# Reading side-chain changes in a minibinder against ThiS

The target was thiamine biosynthesis protein ThiS from Flavobacteriaceae.

Target sequence: MITIKVNQENHQFSETLALAELIRFLEIKTNGIAVAINGSVVKKSDWSLRLLQNSDEVLIIKSTQGG

Starting minibinder sequence: MSKKKKKKKSLKKLLENLEDLAENLVEDEKDEENKSLFISIINKIVENYEDVEIMDIQFDKLERLFGKQVGQFVKQQIKKQIEEEKKEQQ

Predicted starting complex, target first:
Amino acid sequence: MITIKVNQENHQFSETLALAELIRFLEIKTNGIAVAINGSVVKKSDWSLRLLQNSDEVLIIKSTQGG
Amino acid sequence: MSKKKKKKKSLKKLLENLEDLAENLVEDEKDEENKSLFISIINKIVENYEDVEIMDIQFDKLERLFGKQVGQFVKQQIKKQIEEEKKEQQ
Repeated sequence: MITIKVNQENHQFSETLALAELIRFLEIKTNGIAVAINGSVVKKSDWSLRLLQNSDEVLIIKSTQGG
Repeated sequence: MSKKKKKKKSLKKLLENLEDLAENLVEDEKDEENKSLFISIINKIVENYEDVEIMDIQFDKLERLFGKQVGQFVKQQIKKQIEEEKKEQQ
């Protein structure tokens, strides 16, 4: 069981998942966003490769230029 | 490693992180002008972050052009860098 903080809210999962799977689970629109884990931005091409670990802090950063 | 070189190394890591931010934000629009503008703002911040008035101007630009969340993330990254440098200068 892992706990991931997403924008200051805790989420629990029974097993690890990739960042891309978290984004899909939360139904986050991906155009105009960036994502950081523990303060480090993860390139969009790496979202499917970066496995989340217990206590990771995920920050979803939305630009206003998407609209 | 001297204090100068350590500052350059951590600053380079900061710049790489913010360049990745820029690529994620503008990738879908194919808008190289917005990416260049973002990087120009970041360079001014990095060159002048001991100057509060210049910093306030540049962060306001970031928020107006790219949104509040982008500006807050950049501000937090710069604040962390400044705090790390102050610890090493004691």

All structures and binding effects described here were predicted by computation, and none was measured.

## The binder's helices and loops

The first mutant, D51N, left predicted affinity about where it had started. Binder residue 51 sat in a loop and made no lasting target contact as either aspartate or asparagine, so its charge appeared to matter little. The starting sequence remained the working design.

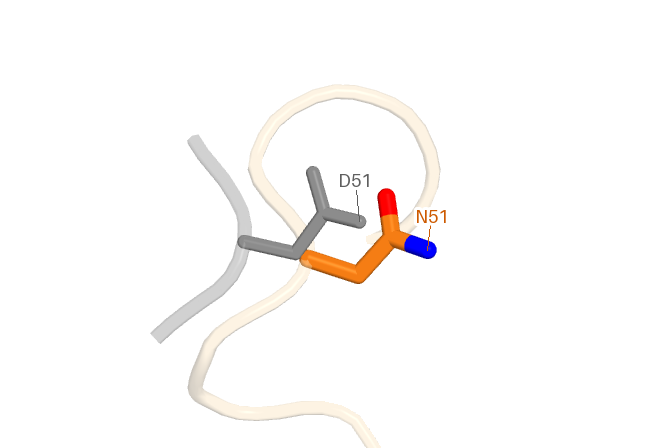
Close-up of D51N, with the old side chain gray and the new one orange; target residues, blue in these close-ups, are too distant to appear here. The close-ups each come from a single predicted structure, whose polar contacts are dashed; a bond that most other predictions lack is treated as absent in the text.

L21Q/D28Q/F66S came out far behind in the prediction and was dropped. Binder Leu21, on helix 1, had rested against target Ile61, while the backbone of Phe66, on helix 3, had hydrogen-bonded to target Ser63 and Thr64. Binder Asp28 had only grazed the target. The mutant could not be placed reliably. Putting polar glutamine against an isoleucine may have been costly, but no change could be blamed individually.

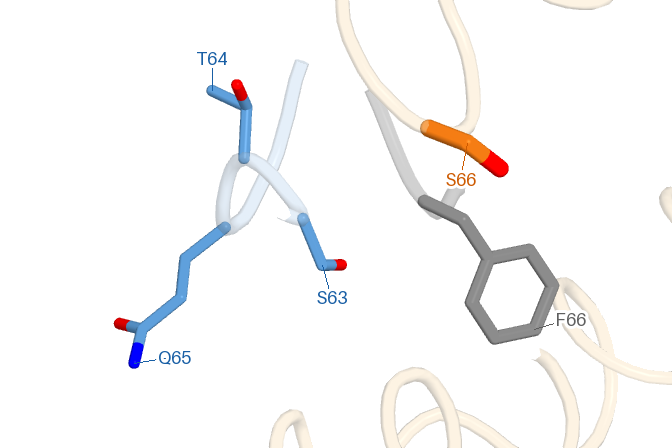
The F66S change, shown with target Ser63, Thr64 and Gln65.

The calculation also strongly disfavored L25K/L65A/Q69D, which gave no dependable bound structure. Binder Leu25 had lain against target Ile33 and Ala34, binder Gln69 had hydrogen-bonded to the backbone of target Lys62, and binder Leu65 had made only faint contact. Lysine might have brought charge into a nonpolar patch, and the shorter aspartate lacked glutamine's hydrogen-bond donor, though neither explanation was tested alone.

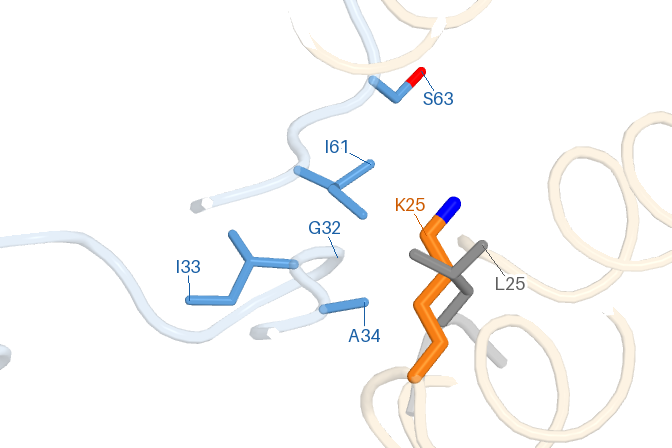
The L25K change among target Gly32, Ile33, Ala34, Ile61 and Ser63.

## Helix 1 and the target stretch from Gly39 to Lys44

With N24E, predicted affinity rose, and this mutant became the working design. Binder Asn24 had packed against target Ala34 and Lys44 and hydrogen-bonded to the backbone of Val42 and Lys44. Glutamate gave up the Val42 bond but kept the rest, reached target Lys43 and formed a salt bridge with Lys44. Binder Leu21 also gained contact with target Val41. A longer, negatively charged side chain probably suited this pair of lysines.

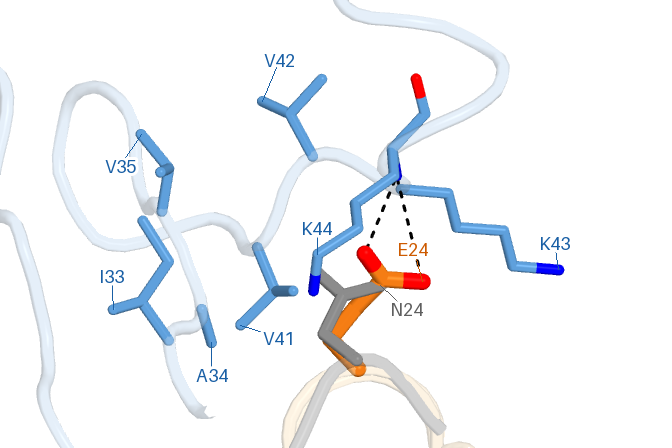
The N24E change beside target residues including Ala34, Val42, Lys43 and Lys44.

N17V/L65S/F66A fell far behind the new working design in the prediction. Binder Asn17 had hydrogen-bonded to the backbone of target Gly39 and Val41, which a valine side chain cannot do, while binder Leu65 had held no steady contact. Alanine could in principle have kept the backbone bonds of binder Phe66, so any cost there may have involved local shape. With no credible placement for the mutant, these remained inferences.

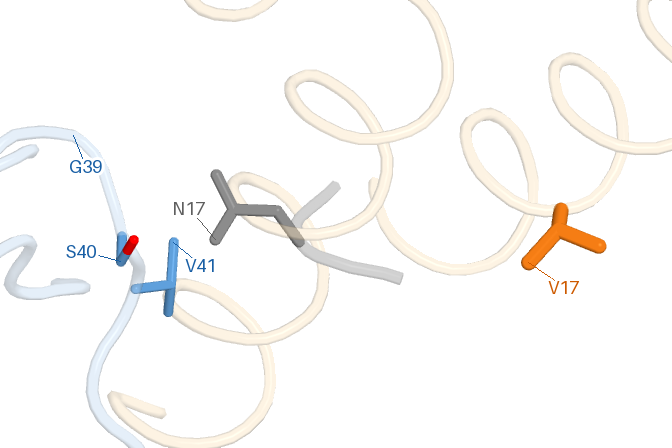
The N17V change, overlaid on the earlier design's pose, with target Gly39, Ser40 and Val41.

The calculation favored V26H/K35R/K87R, and all three changes were carried forward. In the binder loop after helix 1, His26 brushed target Ser63, where valine had made no steady contact. Binder positions 35 and 87, on helices 2 and 4, stayed positively charged and did not engage the target. So light a touch did not clearly explain the gain.

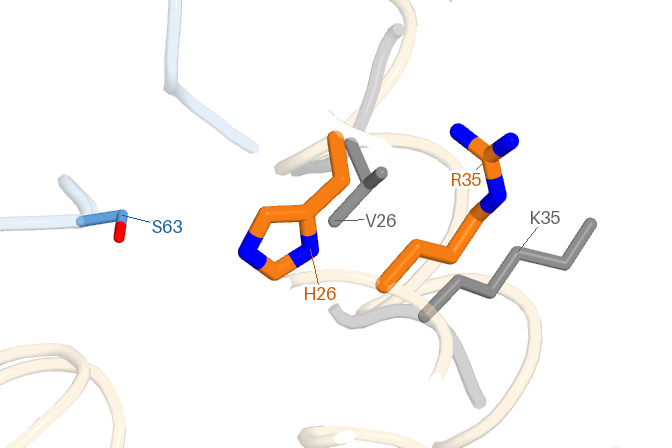
The V26H and K35R changes, shown with target Ser63.

Predicted affinity fell with K8E/E24N/I82K, so the working design kept Glu24. Returning to asparagine restored the bond to the backbone of target Val42 but removed the salt bridge with target Lys44. Binder Asp20 also lost its salt bridge to target Lys43, and binder Leu21 left target Val41. This agreed with the earlier advantage of glutamate, although the changes at binder positions 8 and 82, both outside the interface, could have contributed.

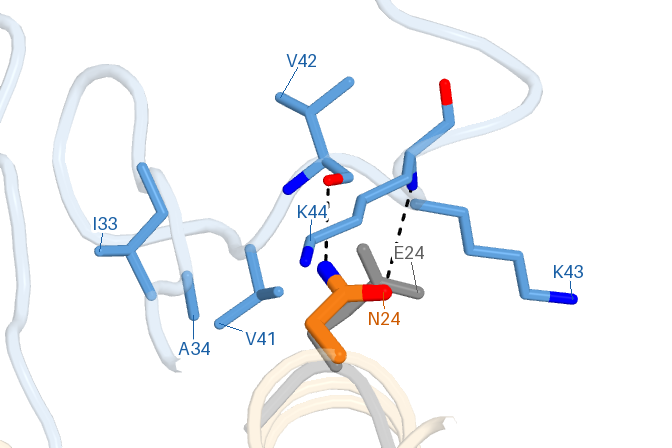
The E24N change with nearby target residues, including Val41, Val42, Lys43 and Lys44.

## The loop after helix 1 and the binder's periphery

E27L/D28P/L65A was disfavored by the calculation and set aside. Binder Glu27 had lain against target Lys44 and formed another salt bridge to it, and leucine kept neither interaction. Binder Ala65 lost a faint touch on target Thr64 and Gln65, while binder Leu25 gained contact with target Lys62. The missing Lys44 contacts were one plausible cause, and a proline constraining the binder's loop was another.

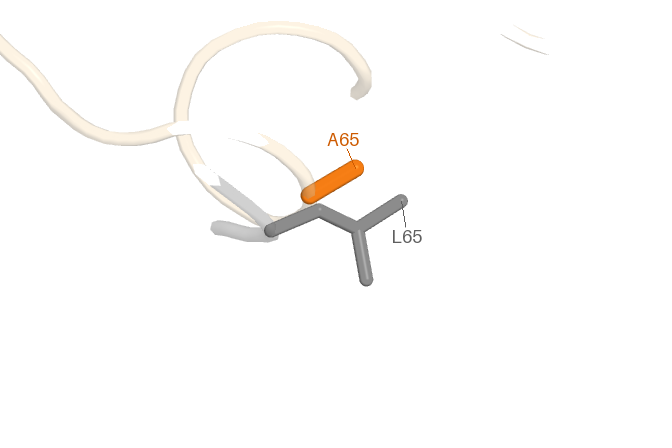
The L65A change, with no target residue near enough to be drawn.

E27Q came out about level in the prediction and was not adopted. Glutamine still leaned on target Lys44 but could not form the salt bridge. The charge at binder position 27 therefore seemed dispensable, which suggested that the previous mutant had suffered from more than the loss of that charge.

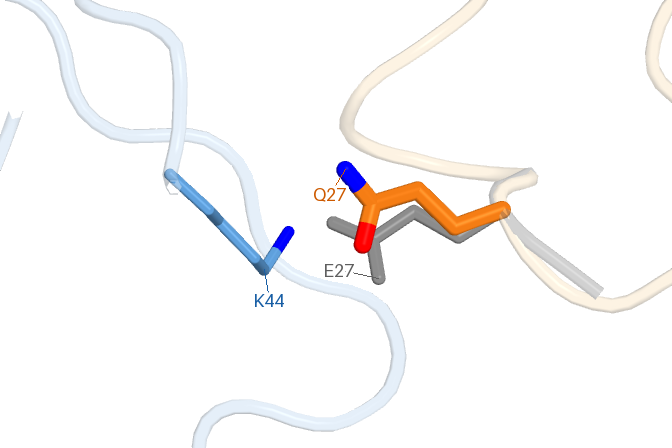
The E27Q change next to target Lys44.

E29D/V52E/E88I came out ahead in the prediction and became the working design. It shortened an acidic side chain in the binder's loop, added an acid to helix 3 and removed one from helix 4. None of these positions held a steady target contact before or after, so the contacts left the improvement unexplained.

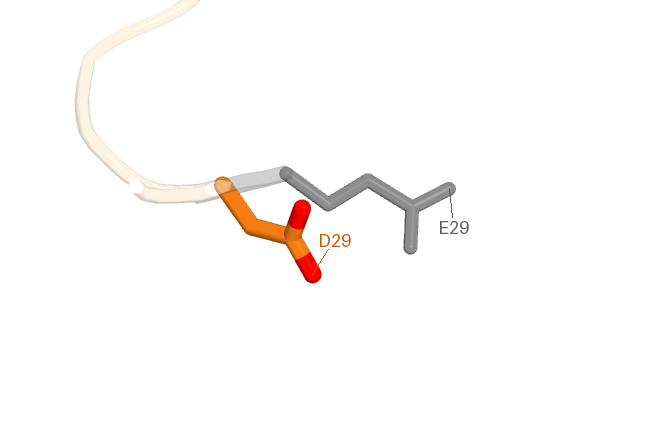
The E29D change, with no target residue within drawing distance.

For K12Q/N34E/E85K, predicted affinity fell sharply, and the mutant was discarded. These binder positions, on helices 1, 2 and 4, had no lasting target contact in either form. The only loss at the interface was between binder Leu21 and target Val41. Each change altered charge and might have affected the helices or longer-range electrostatics, but the contacts did not account for so large a drop.

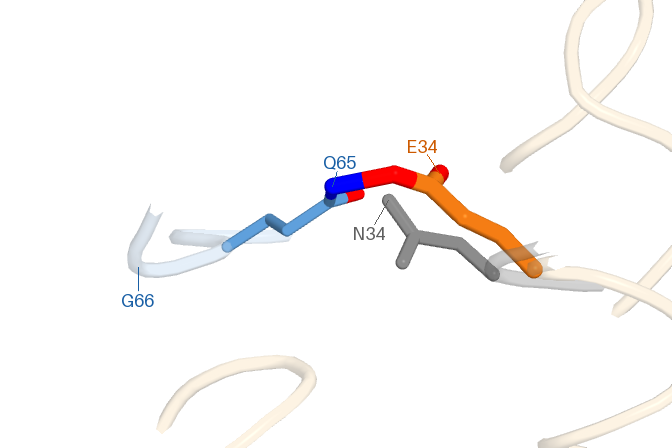
The N34E change near target Gln65 and Gly66.

The calculation made little distinction between K6R/L37R/M55L and the working design, which was retained. None of the changed residues, on binder helices 1, 2 and 3, engaged the target. Elsewhere, binder Asn34 gained a hydrogen bond to target Gln65, and binder Leu21 again slipped off target Val41. Losing that contact thus did not always accompany a penalty.

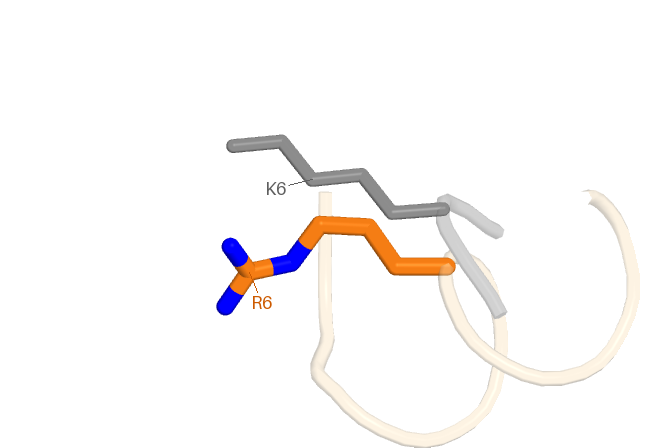
The K6R change, with no target residue close enough to show.

## The helix faces around target Ala34, Val41 and Ile61

N17Y/D20E/F66R was heavily disfavored by the calculation and had no trustworthy bound arrangement. Binder Asn17 had bonded to the backbone of target Gly39 and Val41, binder Asp20 had paired with target Lys43, and binder Phe66 had used its backbone to hold target Ser63 and Thr64. Tyrosine may have been too bulky for the asparagine's site, but lengthening the acid or replacing the phenylalanine ring with a charged chain could also have mattered.

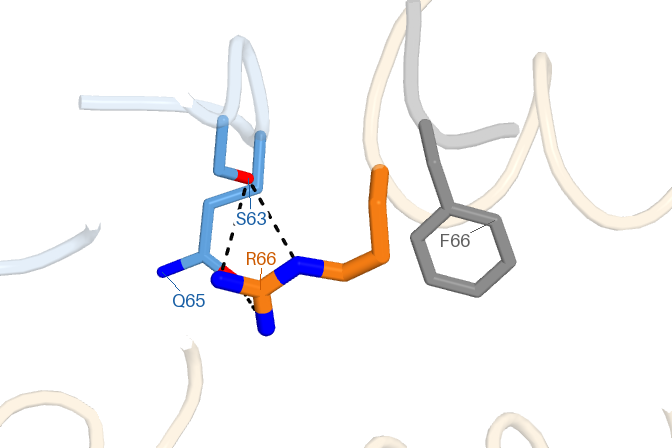
The F66R change alongside target Ser63 and Gln65.

The single change E24Y lowered predicted affinity greatly and was rejected. Tyrosine still lay against target Ala34, Lys43 and Lys44, but lost the salt bridge and one hydrogen bond to Lys44. Its neighbors suffered too: binder Asp20 lost its salt bridge, and binder Leu21 and Leu25 parted from target Val41 and Ile33, respectively. The large neutral ring probably both removed a useful charge and disturbed the seating of helix 1.

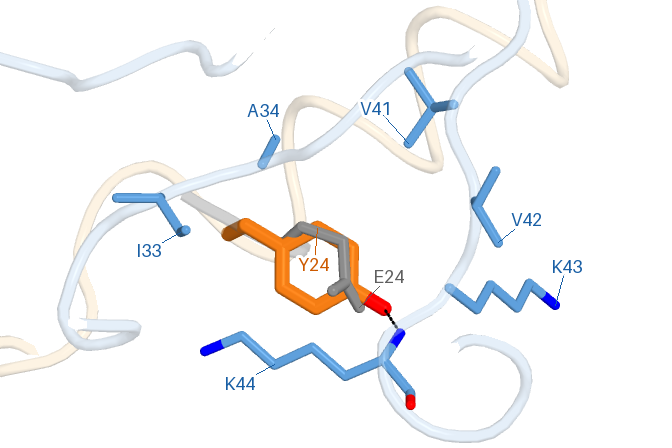
The E24Y change amid target Ile33, Ala34 and Val41 through Lys44.

L21A/L25F/R64E trailed far behind in the prediction and was not kept. Binder Ala21 only grazed target Ala34 and Val41, where leucine had packed against Val41 and Ile61, and binder Phe73 lost target Ala36 and Gly39. Binder Phe25 added target Ile61, and new contacts appeared at target Thr64 and Gln65, while binder position 64 stayed out of contact. These additions apparently could not offset the lost nonpolar packing, although L21A was never tested alone.

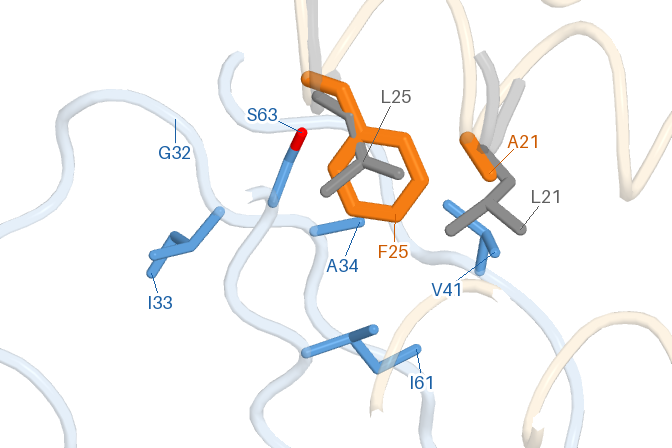
The L25F and L21A changes with target residues including Ile33, Ala34, Val41 and Ile61.

D20T/L21F/V70T left predicted affinity roughly unchanged, and the working design stood. Binder Phe21 kept target Val41 and Ile61 and added Ala34, while binder Thr20 retained its packing without the salt bridge to target Lys43. On helix 4, binder Thr70 left target Ser63 and merely brushed Ile61. Hydrogen bonds from binder Phe66 to target Thr64 and from binder Gln69 to target Lys62 also disappeared. The larger ring may have compensated, or the lost contacts may have mattered little.

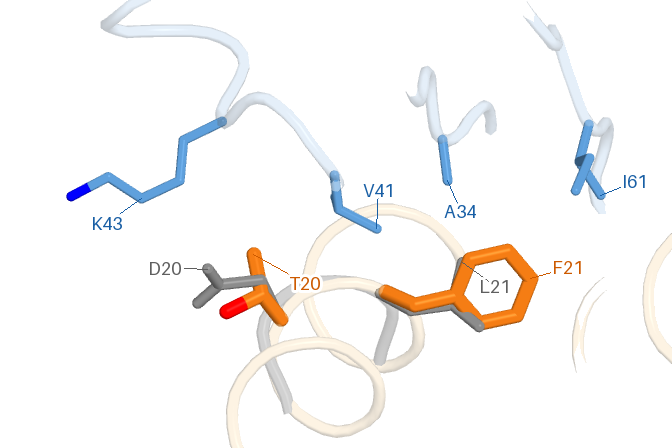
The L21F and D20T changes facing target Ala34, Val41, Lys43 and Ile61.

## The interface as a whole

The best design carried N24E/V26H/E29D/K35R/V52E/K87R/E88I. It came out far ahead of the starting sequence in the prediction, and its interface was modelled with confidence.

Final sequence: MSKKKKKKKSLKKLLENLEDLAEELHEDDKDEENRSLFISIINKIVENYEDEEIMDIQFDKLERLFGKQVGQFVKQQIKKQIEEEKRIQQ

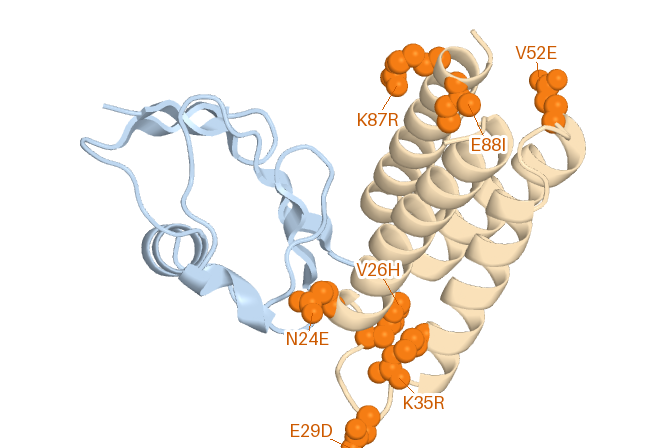
The whole final complex, with the target pale blue, the binder pale orange and side chains that differ from the start as orange spheres.

The clearest preference in the predictions was for glutamate at binder position 24, beside target Lys43 and Lys44, over asparagine and especially tyrosine. Binder Asp20 and Glu27 also paired with these lysines, though glutamine was tolerated at 27, as was threonine at 20 in one combination. The other retained changes lay at or beyond the edge of the interface and could be credited only in groups.

The favored designs covered target Ile33, Ala34, Val41 and Ile61 with binder Leu21 and Leu25. Binder Phe73, never varied, spanned target Ala36, Gly39, Val41, Leu59 and Ile61. Around this largely nonpolar patch, the amide side chains of binder Asn17, Gln69 and Gln77 bonded to the target's backbone, and the backbone of binder Phe66 and Gly67 held the target loop at Ser63 and Thor64.

Overall, the predictions favored keeping Glu24, sizeable nonpolar side chains at binder positions 21 and 25, and the surrounding hydrogen bonds. With evidence only from combined changes, they argued against a small or polar residue at 21, lysine at 25, and replacing binder Asn17 or Phe66.